Engineer: How does a nanobody grip a site where hydrophobic side chains lie among arginines, aspartates and asparagines? It has to cover the greasy surface without stranding the polar groups. The target is a DUF2200 family protein from Bacillota.

Target sequence: MTSNERVYNYTFSSIYKNYVNKVERKDKPVEQLDALLKWLTELNDNELAEYKQNNATLREFFEAAPMNPRRKEIKGVVCGVRVEDIEDPLMQEIRYMDKIVDELARGKNFENIFR

Starting nanobody: QVQLQESGGGSVQAGGSLKLSCAASGRDLSRAYMGWFRQAPGQDREFVATISSGGDTDYADSVKGRFTISRDNAKNTGYLQMNSLKPEDTAVYYCAALNEDATIPFPSDYYWGQGTQVTVSS

The predicted pose of the binder on its target:
Amino acid sequence: MTSNERVYNYTFSSIYKNYVNKVERKDKPVEQLDALLKWLTELNDNELAEYKQNNATLREFFEAAPMNPRRKEIKGVVCGVRVEDIEDPLMQEIRYMDKIVDELARGKNFENIFR
Amino acid sequence: QVQLQESGGGSVQAGGSLKLSCAASGRDLSRAYMGWFRQAPGQDREFVATISSGGDTDYADSVKGRFTISRDNAKNTGYLQMNSLKPEDTAVYYCAALNEDATIPFPSDYYWGQGTQVTVSS
Repeated sequence: MTSNERVYNYTFSSIYKNYVNKVERKDKPVEQLDALLKWLTELNDNELAEYKQNNATLREFFEAAPMNPRRKEIKGVVCGVRVEDIEDPLMQEIRYMDKIVDELARGKNFENIFR
Repeated sequence: QVQLQESGGGSVQAGGSLKLSCAASGRDLSRAYMGWFRQAPGQDREFVATISSGGDTDYADSVKGRFTISRDNAKNTGYLQMNSLKPEDTAVYYCAALNEDATIPFPSDYYWGQGTQVTVSS
């Protein structure tokens, strides 16, 4: 199956490692990545730290996290797809996360990444 | 501009083995997911295997235990070792590399090679 379901079963911890590599390659501090993730998910430091080490899938992660309602103000393109146009709710949650991490990596003014 | 060139395809009897190679040029892919997909006549392109930049692998159930994906970052090259081949494995095999802007390996975010034919006769 070439569906997105395989991707939804990857662990959050493995994707977080990829995000750390992406932002550090662009000389951005991991604490800024973590601040954006906490804003997006409304997780606290202890909760986020647990997900960085456990085996929760992306599906389980986004089903459990409270999620900031302001995330719906995230607009624009990541990887050729406009995030506000995504109809699959789980894919849209993941692409909100992708978008703000991409903005950090590309050097958008940090305070403007928060919505 | 990245180019992906597959090699190692061909015809083999059922039970045989082939090793596919995917040489990348134009961009260093050491930090990208690399993968293999295949397409049989009249069917959609299907996932076969991926390997992350750190070496983590994932396989379609239909090939697990028979196929092994690997990579050599120094040579900018990916590989697919195919053992115990079956007629059902007959397809064009495509090398794929994740777009450098992508972090999550959604199928839609890959660049594709031109493909190499694998034919397995009974």

Analyst: Every structure and binding outcome here is computed, and none is measured. Numbering runs sequentially along each chain, without an antibody scheme. The binder's CDR3 loop sets Ile104 against target Ile15, and Phe106 among target Val7, Tyr8, Met91 and Ile94. Binder Asp58, Asp101 and Asp109 form salt bridges with target Arg6, Arg106 and Arg95, respectively.

Engineer: Explain briefly how Arg31→Asp + Tyr59→Leu in the binder changes binding.

Analyst: It greatly boosts predicted binding and becomes the current lead. In CDR1, Arg31 holds a positive charge beside target Arg25, whereas Asp31 forms a salt bridge with it, as binder Asp28 now does too. In CDR2, Leu59 gives up a backbone hydrogen bond to target Arg6. Turning repulsion into attraction is the likely benefit, though this step does not separate the substitutions.

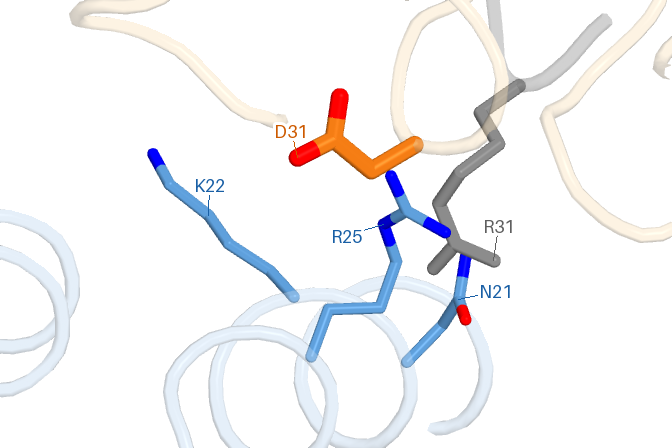
Arg31→Asp near target Asn21, Lys22 and Arg25, with the old side chain gray, the new one orange and target residues blue. Throughout, dashed lines are the polar contacts of just the one model drawn; only those that persist from model to model count as bonds in the text.

Engineer: How would Ile104→Lys change engagement with the target?

Analyst: It sharply weakens predicted engagement. In the current lead, Ile104 nestles among target Ile15, Tyr19, Leu58, Ile94 and Asp98. The lysine variant has no reliable modelled placement, plausibly because burying a charge in this mostly hydrophobic pocket is costly.

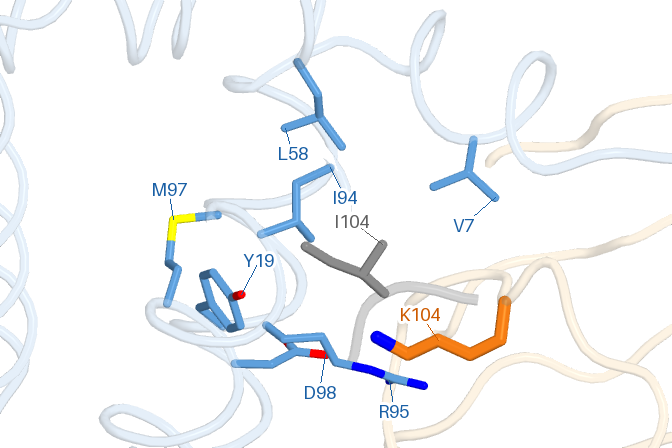
Ile104→Lys laid onto the earlier design's pose, among target Tyr19, Leu58, Ile94 and Asp98.

Engineer: Does Asp28→Thr + Tyr33→Phe + Ile104→Phe + Asp109→Tyr hurt or help?

Analyst: It hurts badly in the prediction, leaving no trustworthy pose. The binder loses the charges that pair with target Arg25 and Arg95, and the hydroxyl of Tyr33, a residue that hydrogen-bonds to target Asn18. Phe104 may also crowd the pocket, but the blame cannot be divided.

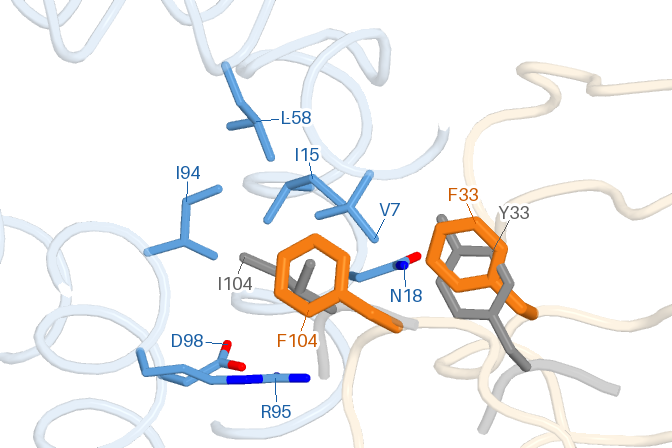
Ile104→Phe + Tyr33→Phe with target Ile15, Asn18, Leu58 and Ile94.

Engineer: Does binding rise after Asp109→Tyr alone?

Analyst: No, predicted binding falls. The CDR3 tyrosine lies against target Val78, Cys79 and Arg95 and hydrogen-bonds to that arginine, but the salt bridge is gone. Broader contact apparently cannot replace the charge pair.

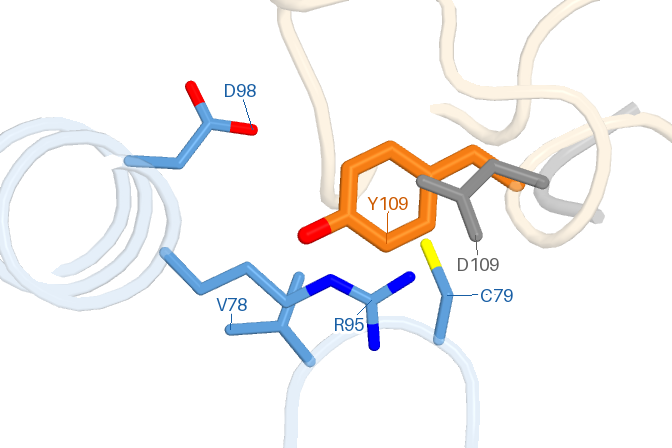
Asp109→Tyr beside target Val78, Cys79 and Arg95.

Engineer: What does Asp28→Asn + Asp31→Pro + Asp58→Ser + Asp101→Thr do to binding?

Analyst: It severely erodes modelled binding. Salt bridges to target Arg25, Arg6 and Arg106 disappear across the three CDRs, while Thr101 picks up a backbone hydrogen bond to target Lys22. Lost charge complementarity is a reasonable explanation, although proline may also distort CDR1.

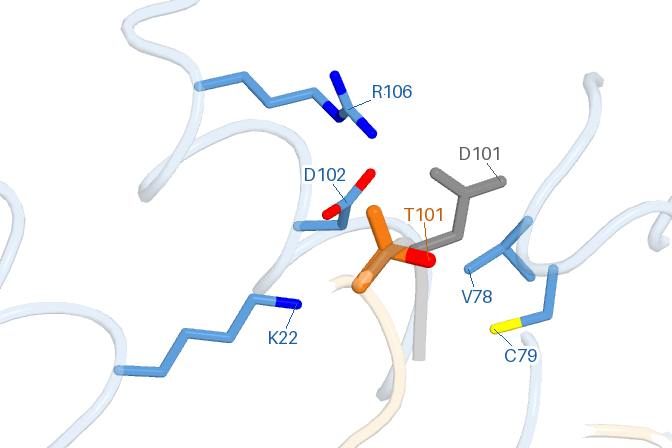
Asp101→Thr near target Lys22, Cys79, Asp102 and Arg106.

Engineer: How would engagement respond to Tyr33→Ile + Asn99→Gly + Ala102→Ser + Ile104→Trp?

Analyst: It is predicted to weaken greatly, with no dependable pose from which to read new contacts. In the current lead, binder Tyr33 touches target Tyr10 and Asn18, and binder Asn99 touches target Cys79. Tryptophan may overfill the pocket that holds Ile104, and glycine may loosen CDR3, but neither effect is isolated.

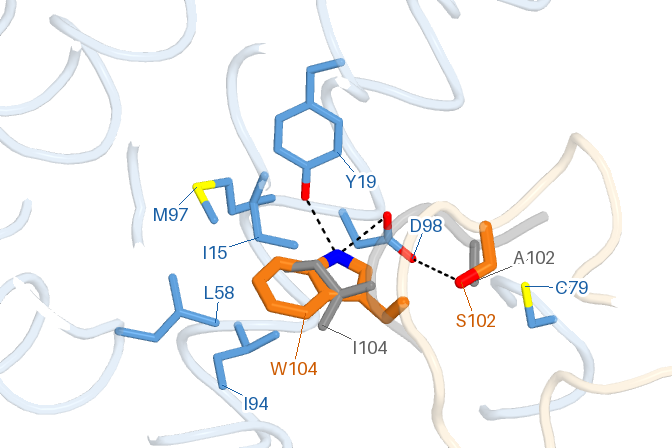
Ile104→Trp + Ala102→Ser with target Ile15, Tyr19, Cys79 and Asp98.

Engineer: Say whether Ser52→Arg + Ala102→Val hurts or helps.

Analyst: It hurts predicted binding a great deal. Val102 in CDR3 gains contact with target Cys79, while Arg52 in CDR2, like the serine, only grazes target Asn18. Binder Asp28 and Asp31 lose contacts with target Arg25, and binder Tyr33 with target Tyr10. The added bulk may shift CDR1.

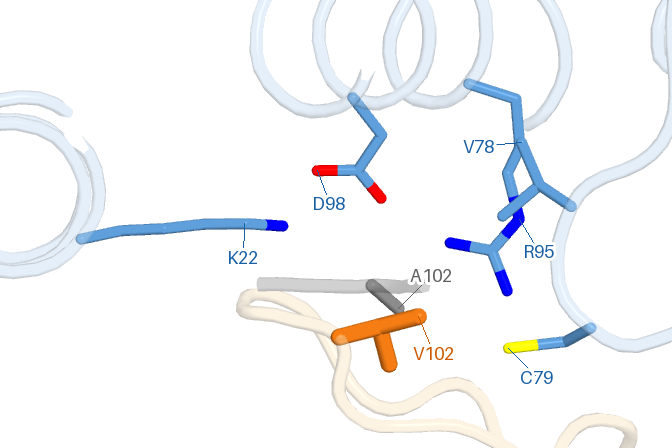
Ala102→Val near target Val78, Cys79 and Arg95.

Engineer: Determine whether binding rises after Asp31→Thr + Tyr33→Ile + Met34→Arg + Ile104→Trp.

Analyst: No, computed binding falls steeply, and the binder's placement is uncertain. Thr31 cannot keep the salt bridge to target Arg25, and Ile33 and Trp104 recur from an earlier losing step. Binder Met34 has no lasting target contact, so arginine there might disturb the nanobody's own fold. Any of these could contribute.

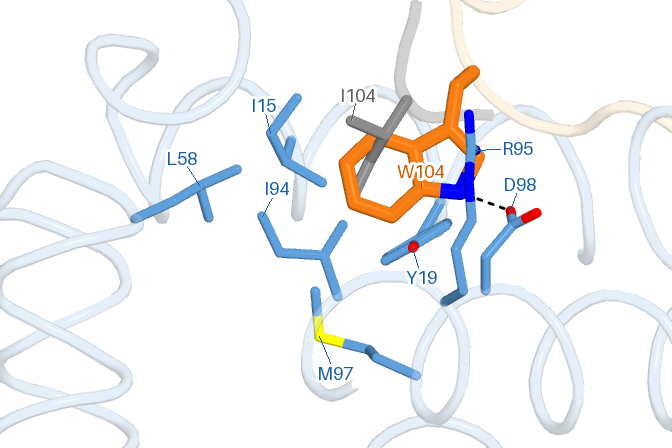
Ile104→Trp among target Ile15, Tyr19, Leu58 and Ile94.

Engineer: Explain how Ser30→Pro changes binding.

Analyst: It erodes predicted binding. Ser30 only brushes target Asn21 and Arg25. Proline rests against that arginine, but binder Asp28 loses its salt bridge there, and binder Ser53 loses a hydrogen bond to target Asn18. A stiffer CDR1 may position its neighbours less well.

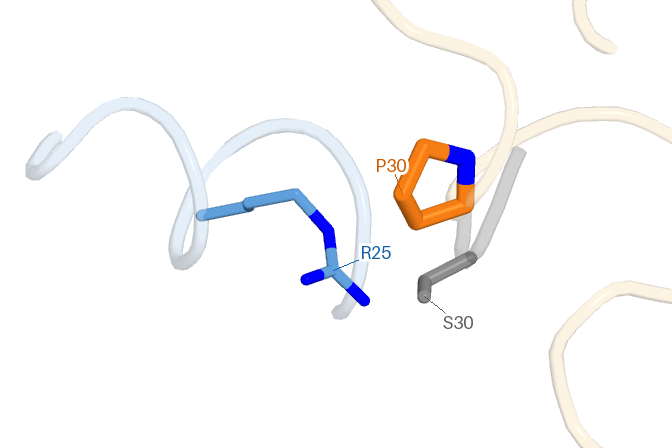
Ser30→Pro beside target Arg25.

Engineer: How would Ile104→Val change engagement?

Analyst: It strengthens predicted engagement and is carried into the current lead. Valine, one carbon smaller, stops touching target Tyr19 but keeps target Ile15, Leu58 and Ile94, along with the backbone hydrogen bond to target Asp98. No new contact explains the gain. A compact hydrophobic residue may simply sit more comfortably, which fits the losses with lysine and the aromatic variants.

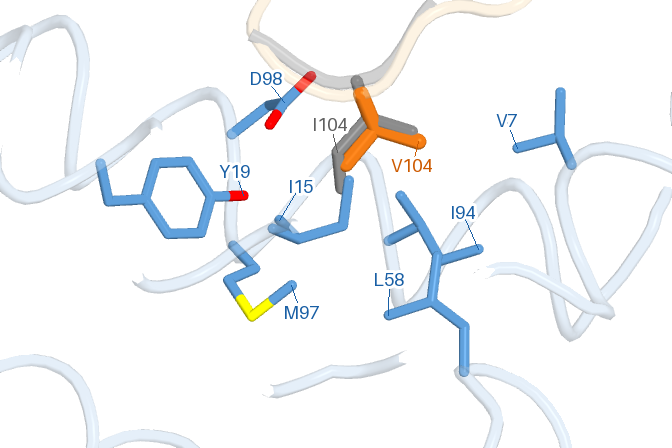
Ile104→Val among target Ile15, Tyr19, Leu58, Ile94 and Asp98.

Engineer: Does Ser30→Gln + Ala32→Gly + Ser52→Asp + Pro107→Glu hurt or help?

Analyst: It helps in the prediction, and all four substitutions join the current lead. Where Ser52 hardly reaches target Asn18, Asp52 presses against it and forms a hydrogen bond, and binder Tyr33 also closes onto it. Gln30 only skims the target, Gly32 makes no stable contact, and Glu107 gives up proline's contact with target Ser3. Binder Asp28 loses its salt bridge too. A carboxylate accepting a hydrogen bond from the asparagine amide could explain the gain, but no variant isolates it.

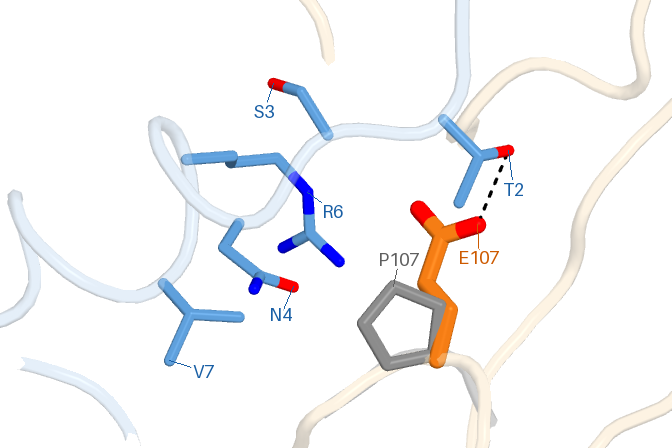
Pro107→Glu near target Ser3, Asn4 and Arg6.

Engineer: Does binding rise after Thr103→His?

Analyst: No, it is predicted to fall. Thr103 in CDR3 lies against target Asn18 and Tyr19. Histidine keeps the tyrosine, reaches target Lys22 and hydrogen-bonds to target Asp102, but leaves the asparagine, which also loses its hydrogen bond with binder Asp52. The ring seems to gain its contacts at its neighbours' expense.

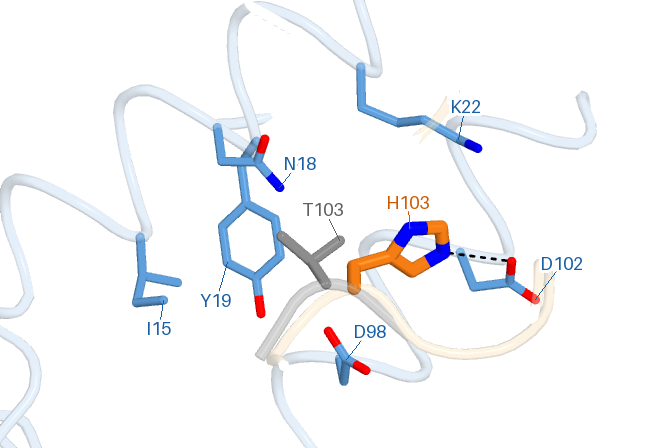
Thr103→His with target Asn18, Tyr19, Lys22 and Asp102.

Engineer: How does Ser53→Gly + Thr103→Asn change binding?

Analyst: It heavily erodes expected binding. Gly53 loses the serine's hydrogen bonds to target Asn18 and Asn21. Asn103 gains bonds to target Lys22 and Asp98 but lets go of target Asn18, where binder Tyr33 and Asp52 also lose contacts. That network probably matters more than the new bonds, whichever substitution unravels it.

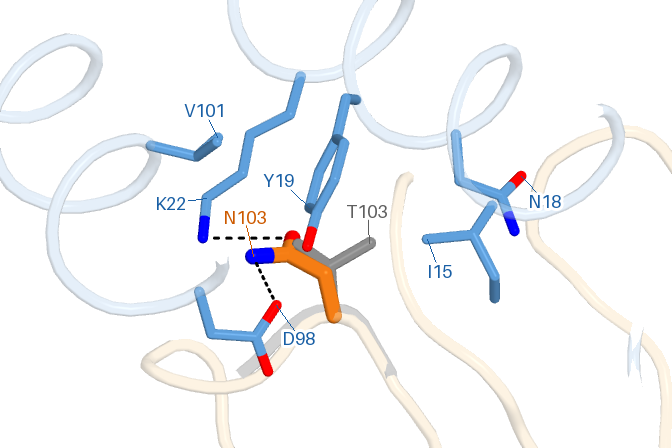
Thr103→Asn with target Asn18, Tyr19, Lys22 and Asp98.

Engineer: How would Ser53→Thr + Phe106→Tyr affect engagement?

Analyst: It leaves modelled engagement about the same, so the current lead stays. Thr53 preserves the hydrogen bonds and adds contact with target Asn21. Tyr106 touches the same target residues as phenylalanine, namely Asn4, Val7, Tyr8, Met91 and Ile94, suggesting that the ring does the work.

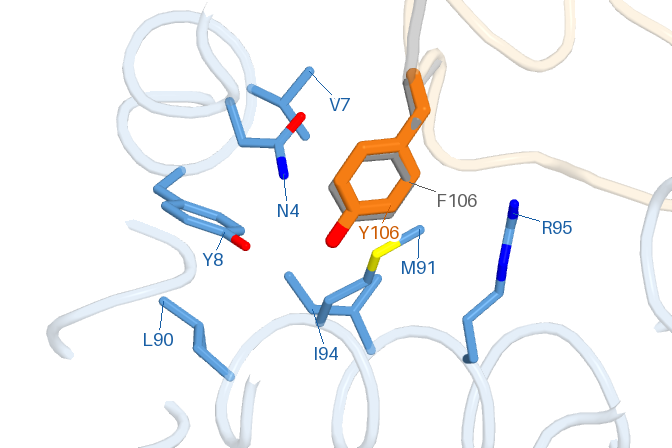
Phe106→Tyr among target Val7, Tyr8, Met91 and Ile94.

Engineer: Does Ser53→Thr alone hurt or help?

Analyst: Neither, by prediction, and serine stays. Both residues carry a hydroxyl and hydrogen-bond to target Asn18 and Asn21. The extra methyl appears tolerated, which implies that Tyr106 in the previous step is roughly neutral as well.

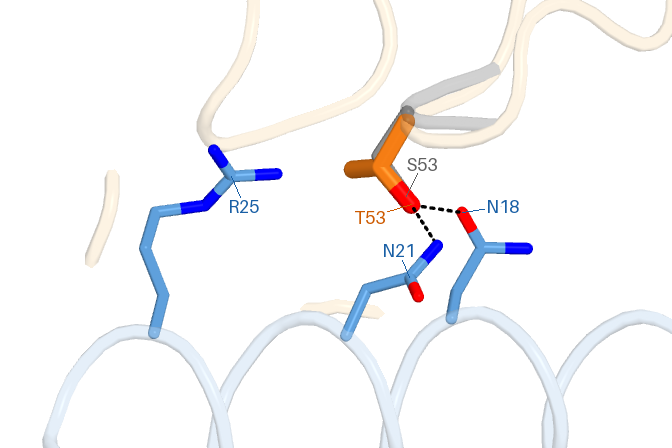
Ser53→Thr beside target Asn18, Asn21 and Arg25.

Engineer: Determine whether binding rises after Thr50→Tyr + Glu107→Val.

Analyst: No, predicted binding falls. Tyr50 in CDR2 settles against target Tyr10, which threonine scarcely reaches, and binder Asp28 regains its salt bridge to target Arg25. Neither residue at binder position 107 holds a target contact. The contacts do not explain this loss.

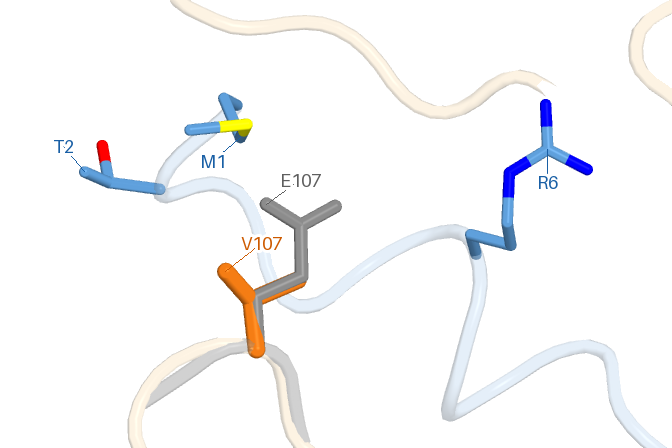
Glu107→Val near target Met1, Thr2 and Arg6.

Engineer: Which design comes out best overall?

Analyst: The current lead, carrying Ser30→Gln + Arg31→Asp + Ala32→Gly + Ser52→Asp + Tyr59→Leu + Ile104→Val + Pro107→Glu. It is predicted to bind far better than the starting nanobody, with a confidently modelled interface.

Final sequence: QVQLQESGGGSVQAGGSLKLSCAASGRDLQDGYMGWFRQAPGQDREFVATIDSGGDTDLADSVKGRFTISRDNAKNTGYLQMNSLKPEDTAVYYCAALNEDATVPFESDYYWGQGTQVTVSS

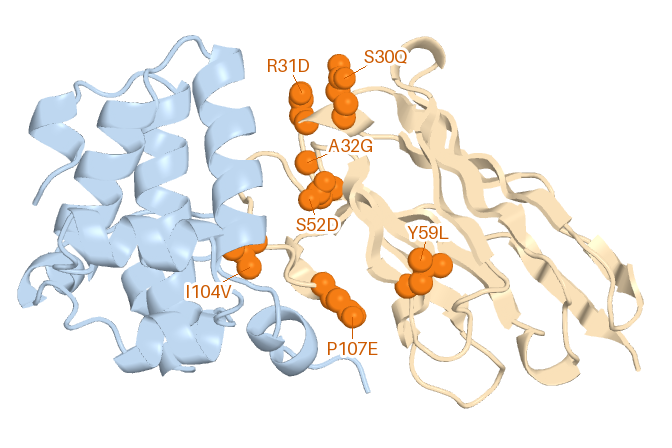
The whole final complex, with the target pale blue, the binder pale orange and side chains that differ from the start as orange spheres.

Engineer: What does this target want from a binder?

Analyst: The predictions favor a hydrophobic centre in CDR3: compact valine at 104 for the pocket lined by target Ile15, Leu58 and Ile94, and an aromatic ring at 106, either phenylalanine or tyrosine. Beside it, they favor surrounding target Asn18 with binder Tyr33, Asp52, Thr103 and a small hydroxyl residue at 53. Around the rim, aspartates at binder positions 31, 101 and 109 meet target Arg25, Arg106 and Arg95, with the clearest evidence at 109.

They argue against lysine at binder position 104, histidine at 103, proline at 30 and tyrosine at 109. Aromatics at 104 and arginine at 31 or 52 also look unfavorable, though only from combined substitutions. Above all, they disfavor adding contacts at the cost of those rim salt bridges or the network around target Asn18.